# A nanobody against a MaoC-like protein, swap by swap

The target is a MaoC-like domain-containing protein from Bacillaceae, and the chain shown may be a single domain of it.

Target sequence: MFNLIQWTIKQEDIESYAHASGDHNPIHTDAEYAIKAGLPGCIAHGMLVMALGSRAIDEWCAEPLTSYDARFQAMTYPDEPLAIKGSWINEEAGKGSVIIENEAGEVKMKGIFTVKR

Starting nanobody: QVQLQESGGGLVQPGGSLRLSCAASGFTFEILLDSWVRQAPGKGLEVVSDIIASDGRIYYADSVRGRFTISRDNAKNTLYLQMNSLKPEDTAVYYCAKLVRRSEGYMSMYRGPGTQVTVSS

The predicted pose of the binder on its target:
């Protein structure tokens, strides 16, 4: 088990990402639109959630990340505290897992990564 | 199968220039993002520059804006980073990365082995 990393995405992080990425889908940036679409409010981009995972892997591992797969299982909301958890699947091969969940244990993303050996 | 390989690093004096290349092969999925990232000795990773595949929009870190230029040649499947006015603080291992969409809700990020850039007198 790697050291737990905690992170909370803020709406301003989502808006900065939308600007930088060009993904202005209103489910990310317009709370009224998101609510009309059936969400409790705006949601974070999958790419932003995936980036939290890759940052955690780079903090955990001395060797550089060579690949990282992410499957998204639930929407991530601003101001929702997240726990980023990781462990080796095969340490000799440099293969590990990363999971991002909220305080209630709802899994947002499961990832598999490989670092250079 | 999927492969990324950086080249063009080396030792250069302050004020000099280098051009990094990243050859890609084996990518069959939708490309979302092309990226250059770097890691200076004893530091964390820093995103240097991105290209958004859908519209070609480019991001630069404040530390390199105006000095570095990202570009790509889709016919050669190669990503470039032109680095001008190099400073000692640009010393780092430089990695290229690609983010792809495998299917709905499934993304993969690949990063090459890196190329060393050393800026020193």
């Amino acid at each position: 088990m790697f050291n737990l990393i905690q992170w909370t995405i803020k709406q301003e992080d989502i808006e900065s990402y939308a600007h930088a990425s060009g993904d202005h889908n209103p489910i990310h940036t317009d709370a009224e639109y998101a609510i009309k679409a059936g969400l409790p409010g705006c949601i974070a981009h999958g790419m932003l959630v995936m980036a939290l995972g890759s940052r955690a892997i780079d903090e955990w591992c001395a060797e550089p990340l060579t690949s990282y797969d992410a499957r998204f299982q639930a929407m991530t909301y601003p101001d929702e505290p997240l726990a980023i958890k990781g462990s080796w699947i095969n340490e000799e091969a440099g293969k590990g897992s990363v999971i991002i969940e909220n305080e209630a244990g709802e899994v947002k993303m499961k990832g598999i990564f490989t670092v250079k050996r | 199968q999927v492969q990324l390989q950086e080249s063009g690093g080396g030792l250069v004096q302050p004020g000099g220039s280098l051009r990094l290349s990243c050859a890609a092969s084996g990518f069959t999925f939708e490309i979302l993002l092309d990226s250059w990232v770097r890691q200076a000795p004893g530091k964390g990773l820093e995103v240097v520059s991105d290209i958004i595949a859908s519209d070609g929009r480019i991001y630069y870190a404040d530390s390199v804006r105006g000095r570095f230029t990202i570009s790509r040649d889709n016919a050669k499947n190669t990503l470039y980073l032109q680095m001008n006015s190099l400073k000692p603080e640009d010393t780092a291992v430089y990695y290229c990365a690609k983010l792809v969409r495998r299917s709905e809700g499934y993304m993969s990020m690949y990063r090459g082995p890196g190329t060393q850039v050393t800026v020193s007198s």

Numbering runs sequentially along each chain and follows no antibody scheme. The site on the target includes a helix and loop spanning Y17 to G22, a helical face bearing M47, M50 and D58, and a loop that leads through L65 into a strand from T66 to F72.

All structures and binding outcomes here come from a prediction model, and none is measured. Each round compares a variant with the best design so far, called the reference, and every swap is in the binder. The first reference is the starting nanobody, which the model cannot place reliably on the target.

## Round 1: S108N

S108N, in CDR3, is predicted to weaken binding. Asparagine keeps the position polar but replaces a small hydroxyl with a larger amide. Neither design has a dependable pose, so contacts cannot explain the loss, and the start remains the reference.

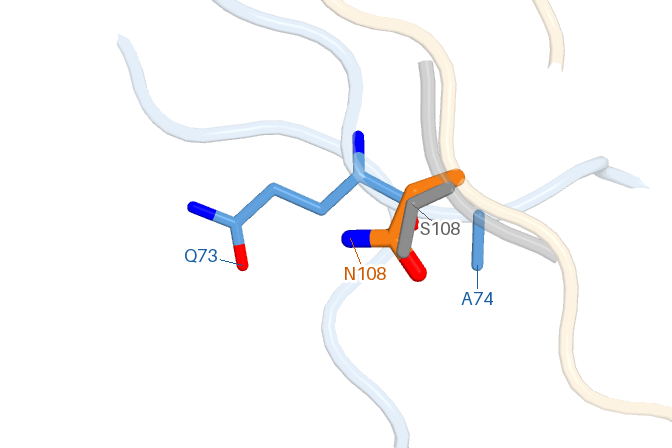
S108N near target Q73 and A74, with the old binder overlaid on the new pose, the old side chain gray, the new one orange and target residues blue. In every panel, a dashed line is a polar contact in that particular model; the description keeps to bonds found in a majority of the models.

## Round 2: S108A

With S108A, predicted affinity falls. Alanine simply removes the serine hydroxyl. Since a larger and a smaller side chain both do worse, serine itself may be useful here, although the binder's placement is too uncertain to show how. S108 stays.

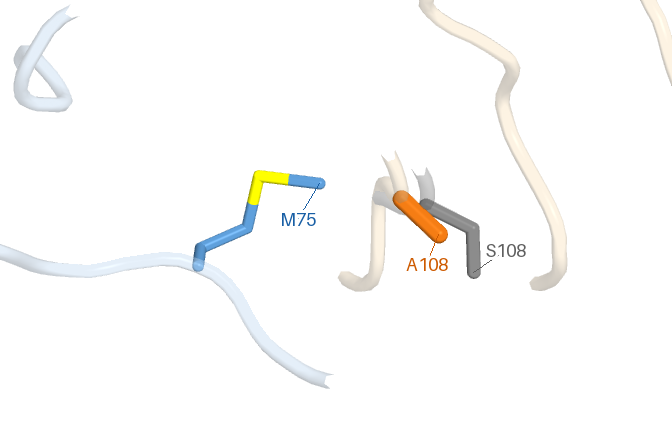
S108A near target M75, with the old binder overlaid on the new pose.

## Round 3: M109S

The CDR3 swap M109S leaves predicted binding about the same. A long hydrophobic side chain becomes short and polar, and the swap is not kept. Because neither version docks convincingly, the tie says little about what this position would need in a formed interface.

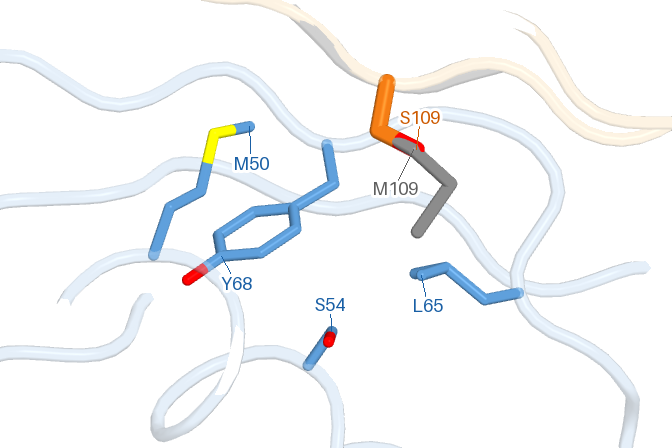
M109S with target M50, S54, L65 and Y68.

## Round 4: G105Q and M107Y

Together, G105Q and M107Y underperform in silico. One gives a flexible CDR3 glycine a polar side chain, and the other exchanges a pliable methionine for a rigid ring. There is no trustworthy pose to interpret, and either swap could be responsible. Both are dropped.

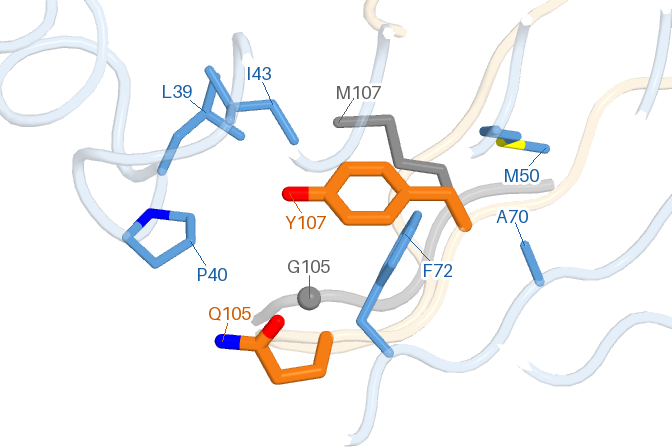
G105Q and M107Y with target L39, P40, I43, M50, A70 and F72, the old binder overlaid on the new pose.

## Round 5: Y106R and M107F

The variant carrying Y106R and M107F ranks lower. In effect, CDR3 gains a positive charge while its aromatic ring moves one position along. The binding mode remains unresolved, so no contact accounts for the result, and the start is still the reference.

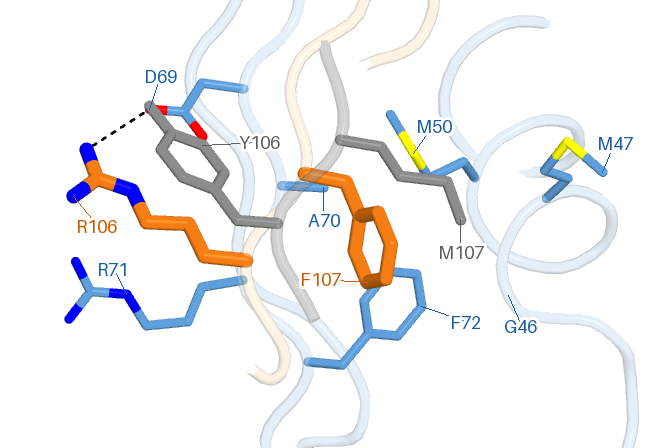
Y106R and M107F with target G46, M47, M50 and D69 to F72.

## Round 6: I52F

I52F, in CDR2, is predicted to improve binding greatly. The nanobody now takes a well-defined pose, in which F52 rests against target Y17, A20, S21 and M47.

Isoleucine and phenylalanine are both hydrophobic, so the gain probably comes from shape and reach. A broad, flat ring can span residues from two helical segments that a shorter, branched side chain may not reach together. This variant becomes the reference.

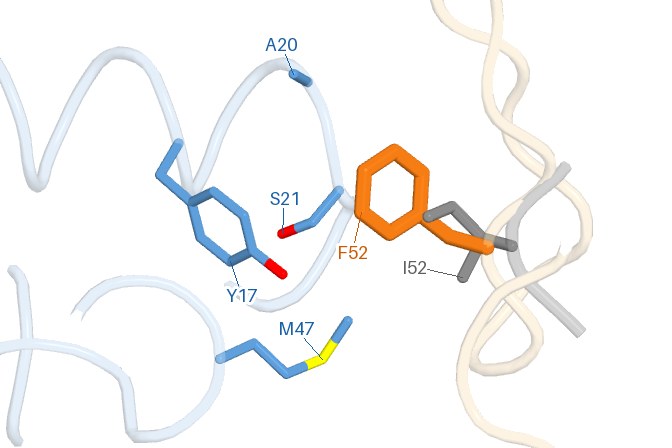
I52F with target Y17, A20, S21 and M47.

## Round 7: L32F and R102N

Predicted affinity falls steeply with L32F in CDR1 and R102N in CDR3. In the reference, binder L32 lies against target M47, and binder R102 forms a salt bridge with target D69. The variant has no reliable pose. The ring may crowd M47, and neutral asparagine cannot preserve the charge pair, but this round cannot separate those effects. Neither swap is kept.

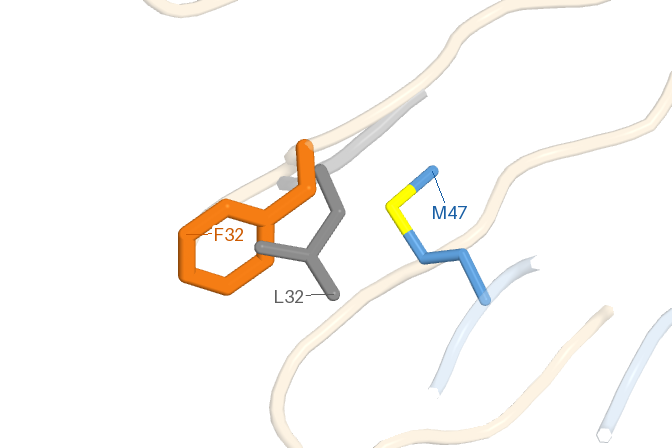
L32F beside target M47, with the variant overlaid on the reference pose.

## Round 8: L99A

L99A, at the start of CDR3, is predicted to strengthen binding. Leucine touches target M47 and M50, whereas alanine reaches only M47. Binder F52 also loses contact with target M47, and binder S108 stops packing against target D69.

These losses do not explain the gain. One possibility is that a smaller residue lets the surrounding loops settle with less strain. A99 joins F52 in the reference.

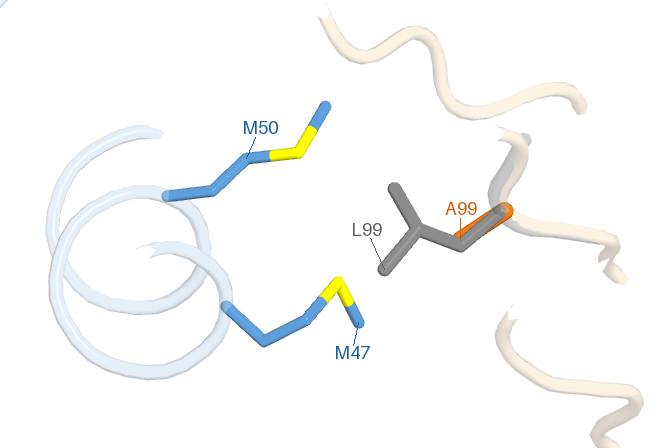
L99A with target M47 and M50.

## Round 9: D55S and M109L

With D55S in CDR2 and M109L in CDR3, predicted affinity rises. Binder D55 only grazes target S21 and G22. S55 sits against S21, hydrogen bonds to the target backbone at A20 and S21, and adds a backbone-to-backbone bond with S21. Nearby, binder R57 gains contact with target H19, while binder S54 loses its hydrogen bond to the S21 backbone.

L109 keeps methionine's contact with target L65 and its backbone bond with target Y68, and now also packs against Y68. A small, neutral hydroxyl plausibly suits the target's backbone carbonyls better than a carboxylate, and leucine may fit its hydrophobic patch more closely. The gain belongs to the pair, and both swaps enter the reference.

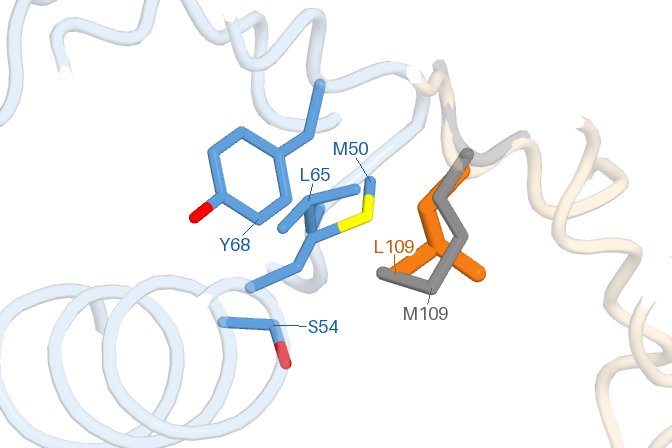
M109L with target M50, S54, L65 and Y68.

## Round 10: S108V

S108V is predicted to impair binding severely. In the reference, S108 hydrogen bonds to target D69, and with valine the model no longer finds a clear pose. Valine cannot make that bond and would put a branched, nonpolar group beside a carboxylate. Together with the asparagine and alanine results, this suggests a preference for a small hydroxyl. S108 is retained.

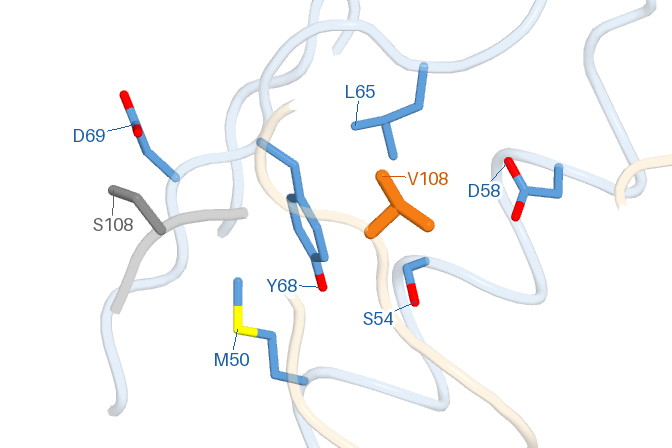
S108V overlaid on the reference pose, with target M50, S54, D58, L65, Y68 and D69.

## Round 11: S55W and Y110L

Combining S55W with the CDR3 swap Y110L gives a variant that ranks far lower. Beforehand, S55 bonds to the target backbone at A20 and S21, and Y110 leans on target S67. Afterwards, the binder's placement is uncertain. Tryptophan may be too bulky for serine's close approach, and leucine lacks tyrosine's flat surface, though their separate costs are unknown. The reference stands.

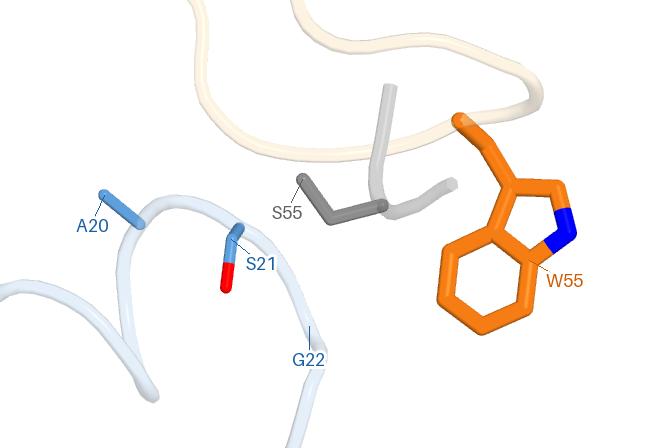
S55W overlaid on the reference pose, with target A20, S21 and G22.

## Round 12: F52V

F52V underperforms in silico by a wide margin. Where the ring covers target Y17, A20 and S21, valine touches only S21. The change spreads along CDR2: S55 loses its bond to target A20 and its backbone-to-backbone bond with S21, and R57 no longer rests on A20. Valine is branched like the original isoleucine, and both results suggest that hydrophobicity without reach is insufficient. F52 stays.

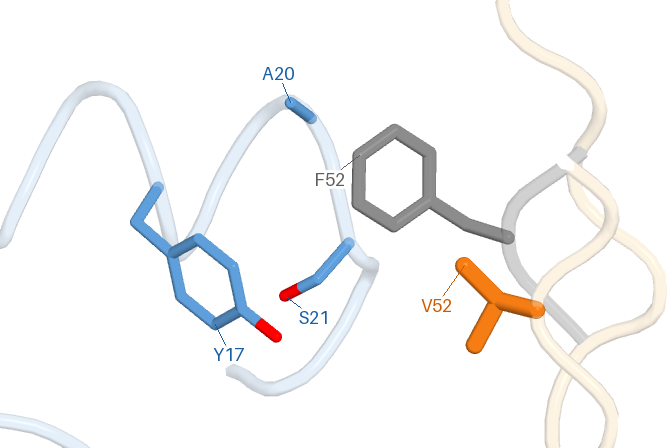
F52V with target Y17, A20 and S21.

## Round 13: F52N

F52N is predicted to weaken binding. Asparagine touches target S21 and hydrogen bonds to its backbone, but gives up Y17 and A20. Binder S55 loses the same bonds as in round 12 and picks up target G22, while binder R57 trades packing against target H19 for S21 and G22.

The new hydrogen bond may explain why the penalty is smaller than with valine. It apparently cannot replace the ring, and the reference is unchanged.

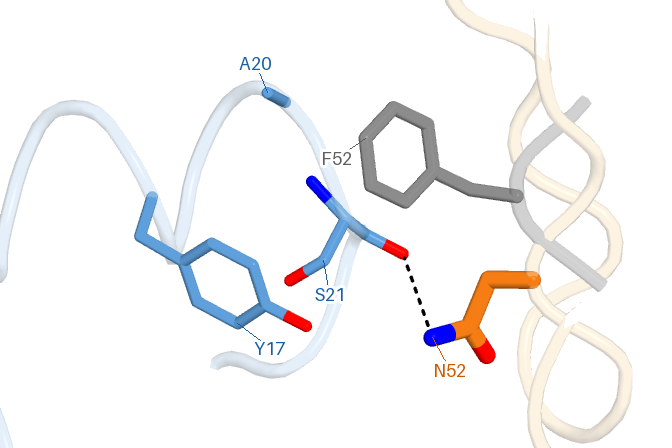
F52N with target Y17, A20 and S21.

## Round 14: M107V

With M107V, the design ranks lower. Methionine lies against target G46, M47, M50 and F72. Valine keeps M50, F72 and the backbone bond with target A70, but falls short of G46 and M47. Binder L32 also loses target M47, and binder S55 loses its bond to target A20 and its backbone pairing with S21. A long, flexible side chain seems better at filling the space between the target's strand and helix, so M107 stays.

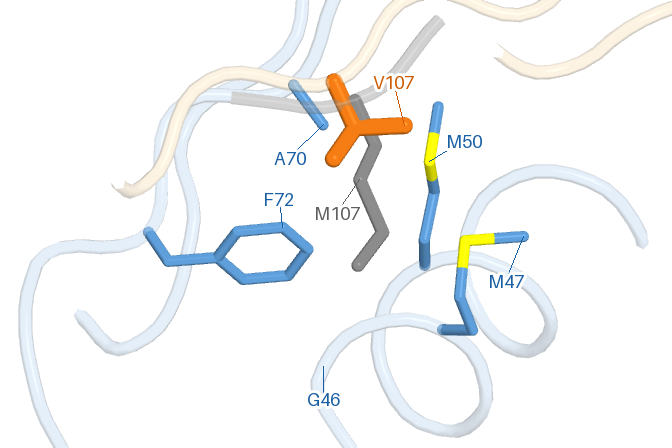
M107V with target G46, M47, M50, A70 and F72.

## Round 15: L33N and Y106F

L33N in CDR1 and Y106F in CDR3 are together predicted to weaken binding sharply. L33 sits against target M47, which the polar N33 hardly reaches. F106 keeps tyrosine's contact with target R71 but loses D69. In CDR2, S55 again loses its bond to target A20 and its backbone pairing with S21, and R57 stops packing against target H19. Both the hydrophobic contact and the tyrosine hydroxyl may matter, but neither is tested alone. The pair is dropped.

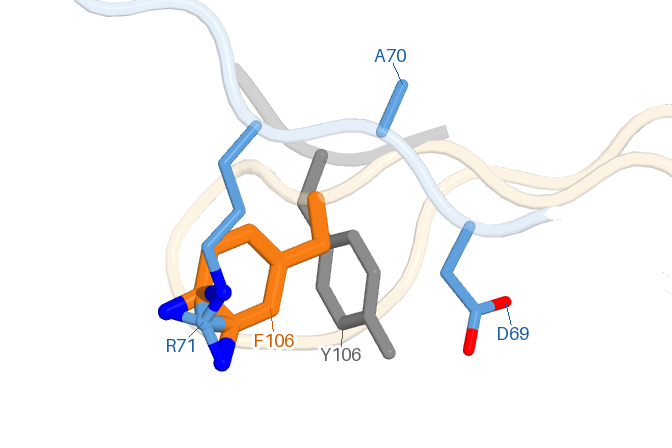
Y106F with target D69, A70 and R71.

## Round 16: F52M and G105L

Predicted affinity falls a long way with F52M and G105L. M52 touches only target S21, losing Y17 and A20, and binder S55 loses its backbone-to-backbone bond with S21. L105 preserves glycine's backbone bond with target F72, and binder Y106 gains contact with target A70. The resemblance to F52V points toward the missing ring, although a cost from replacing glycine cannot be excluded. Neither swap is carried forward.

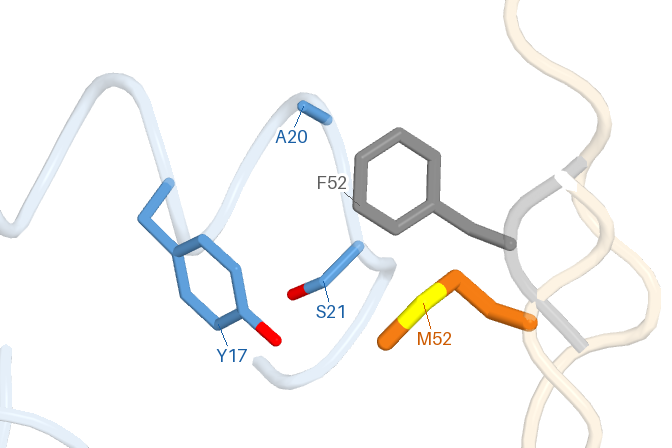
F52M with target Y17, A20 and S21.

## Round 17: L109G

L109G ranks far below the reference. Leucine nestles against target L65 and Y68 while its backbone bonds to Y68, and the glycine variant cannot be placed with confidence. Glycine removes the hydrophobic side chain and also loosens the backbone, which may make pairing with the target strand more costly. L109 is retained.

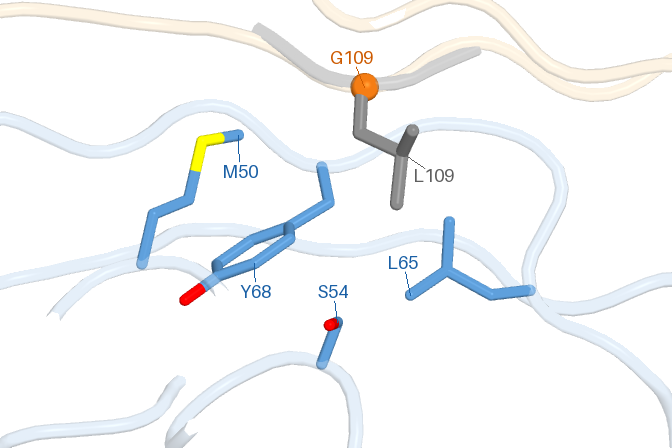
L109G overlaid on the reference pose, with target M50, S54, L65 and Y68.

## Round 18: R102F

R102F is predicted to impair binding heavily, and the variant has no settled pose. In the current reference R102 only brushes target D69, so direct contacts do not explain so large a loss. Arginine might contribute through longer-range charge attraction or the shape of CDR3, and either would fit round 7 as well. R102 stays.

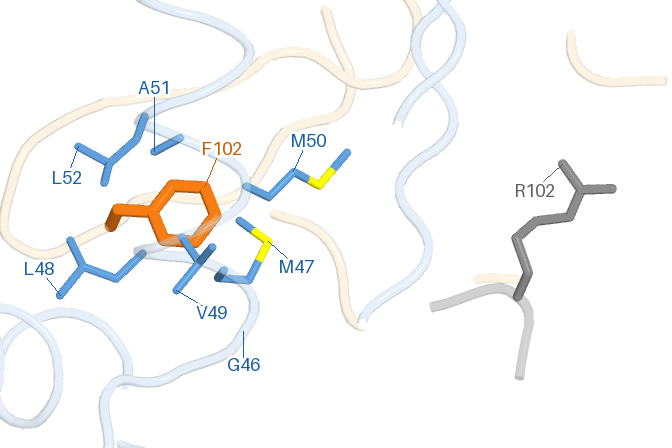
R102F overlaid on the reference pose, with target G46 through L52.

## Round 19: L109S

L109S underperforms in silico and is not kept. Serine preserves the backbone bond with target Y68 but loses the side-chain packing against L65 and Y68. The loss is milder than with glycine, suggesting that packing and backbone restraint both count. Serine here makes no clear difference in round 3, probably because that design has no defined interface to disturb.

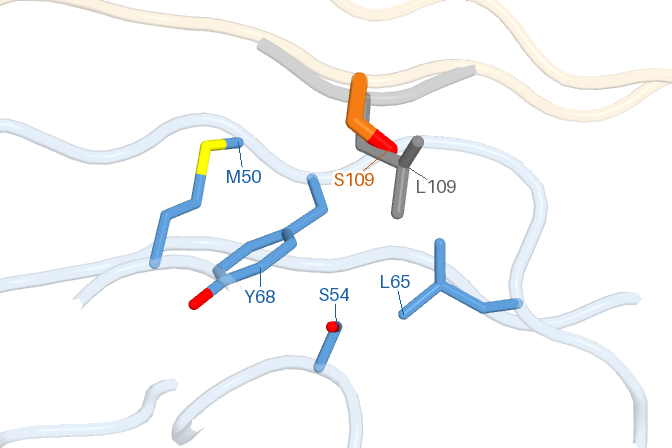
L109S with target M50, S54, L65 and Y68.

## The overall best design

The reference set in round 9 is the best of the series. It carries I52F, D55S, L99A and M109L, ranks far higher than the start and has a confidently predicted interface.

Final nanobody: QVQLQESGGGLVQPGGSLRLSCAASGFTFEILLDSWVRQAPGKGLEVVSDIFASSGRIYYADSVRGRFTISRDNAKNTLYLQMNSLKPEDTAVYYCAKAVRRSEGYMSLYRGPGTQVTVSS

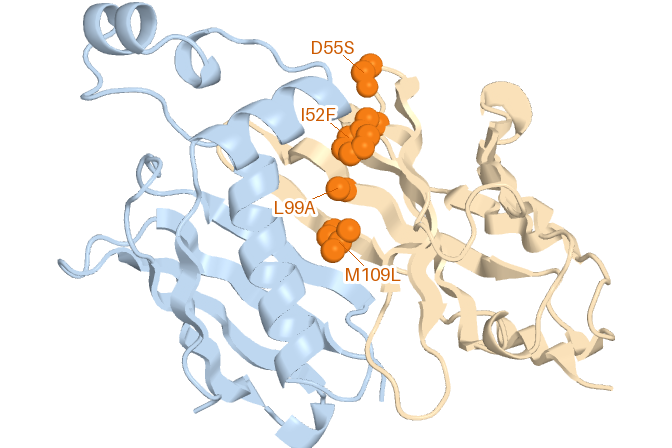
The whole final complex, with the target pale blue, the binder pale orange and the side chains that differ from the start as orange spheres.

## What this target wants from a binder

Along the target strand, the predictions favor a CDR3 that pairs backbone to backbone, with binder G105, M107 and L109 bonding to target F72, A70 and Y68. They prefer a long, flexible hydrophobic side chain at 107, a small hydroxyl at 108 for target D69, and a hydrophobic residue such as leucine at 109. Binder Y106 and Y110 add aromatic contacts, and arginine is favored at 102 for unclear reasons.

Against target Y17, A20 and S21, the predictions strongly favor phenylalanine at binder position 52, accompanied by a serine at 55 that can bond to the target backbone. Around target M47, the best design places leucines at 32 and 33 and a small alanine at 99. Its framework adds contacts that no round tests, including a salt bridge from binder R111 to target D58.

The changes to avoid, by these predictions, are removing the ring at 52, shortening 107 or 109, and replacing S108 or R102. Bulky rings at 32 or 55 and a polar residue at 33 are also suspect, although that evidence comes only from paired swaps.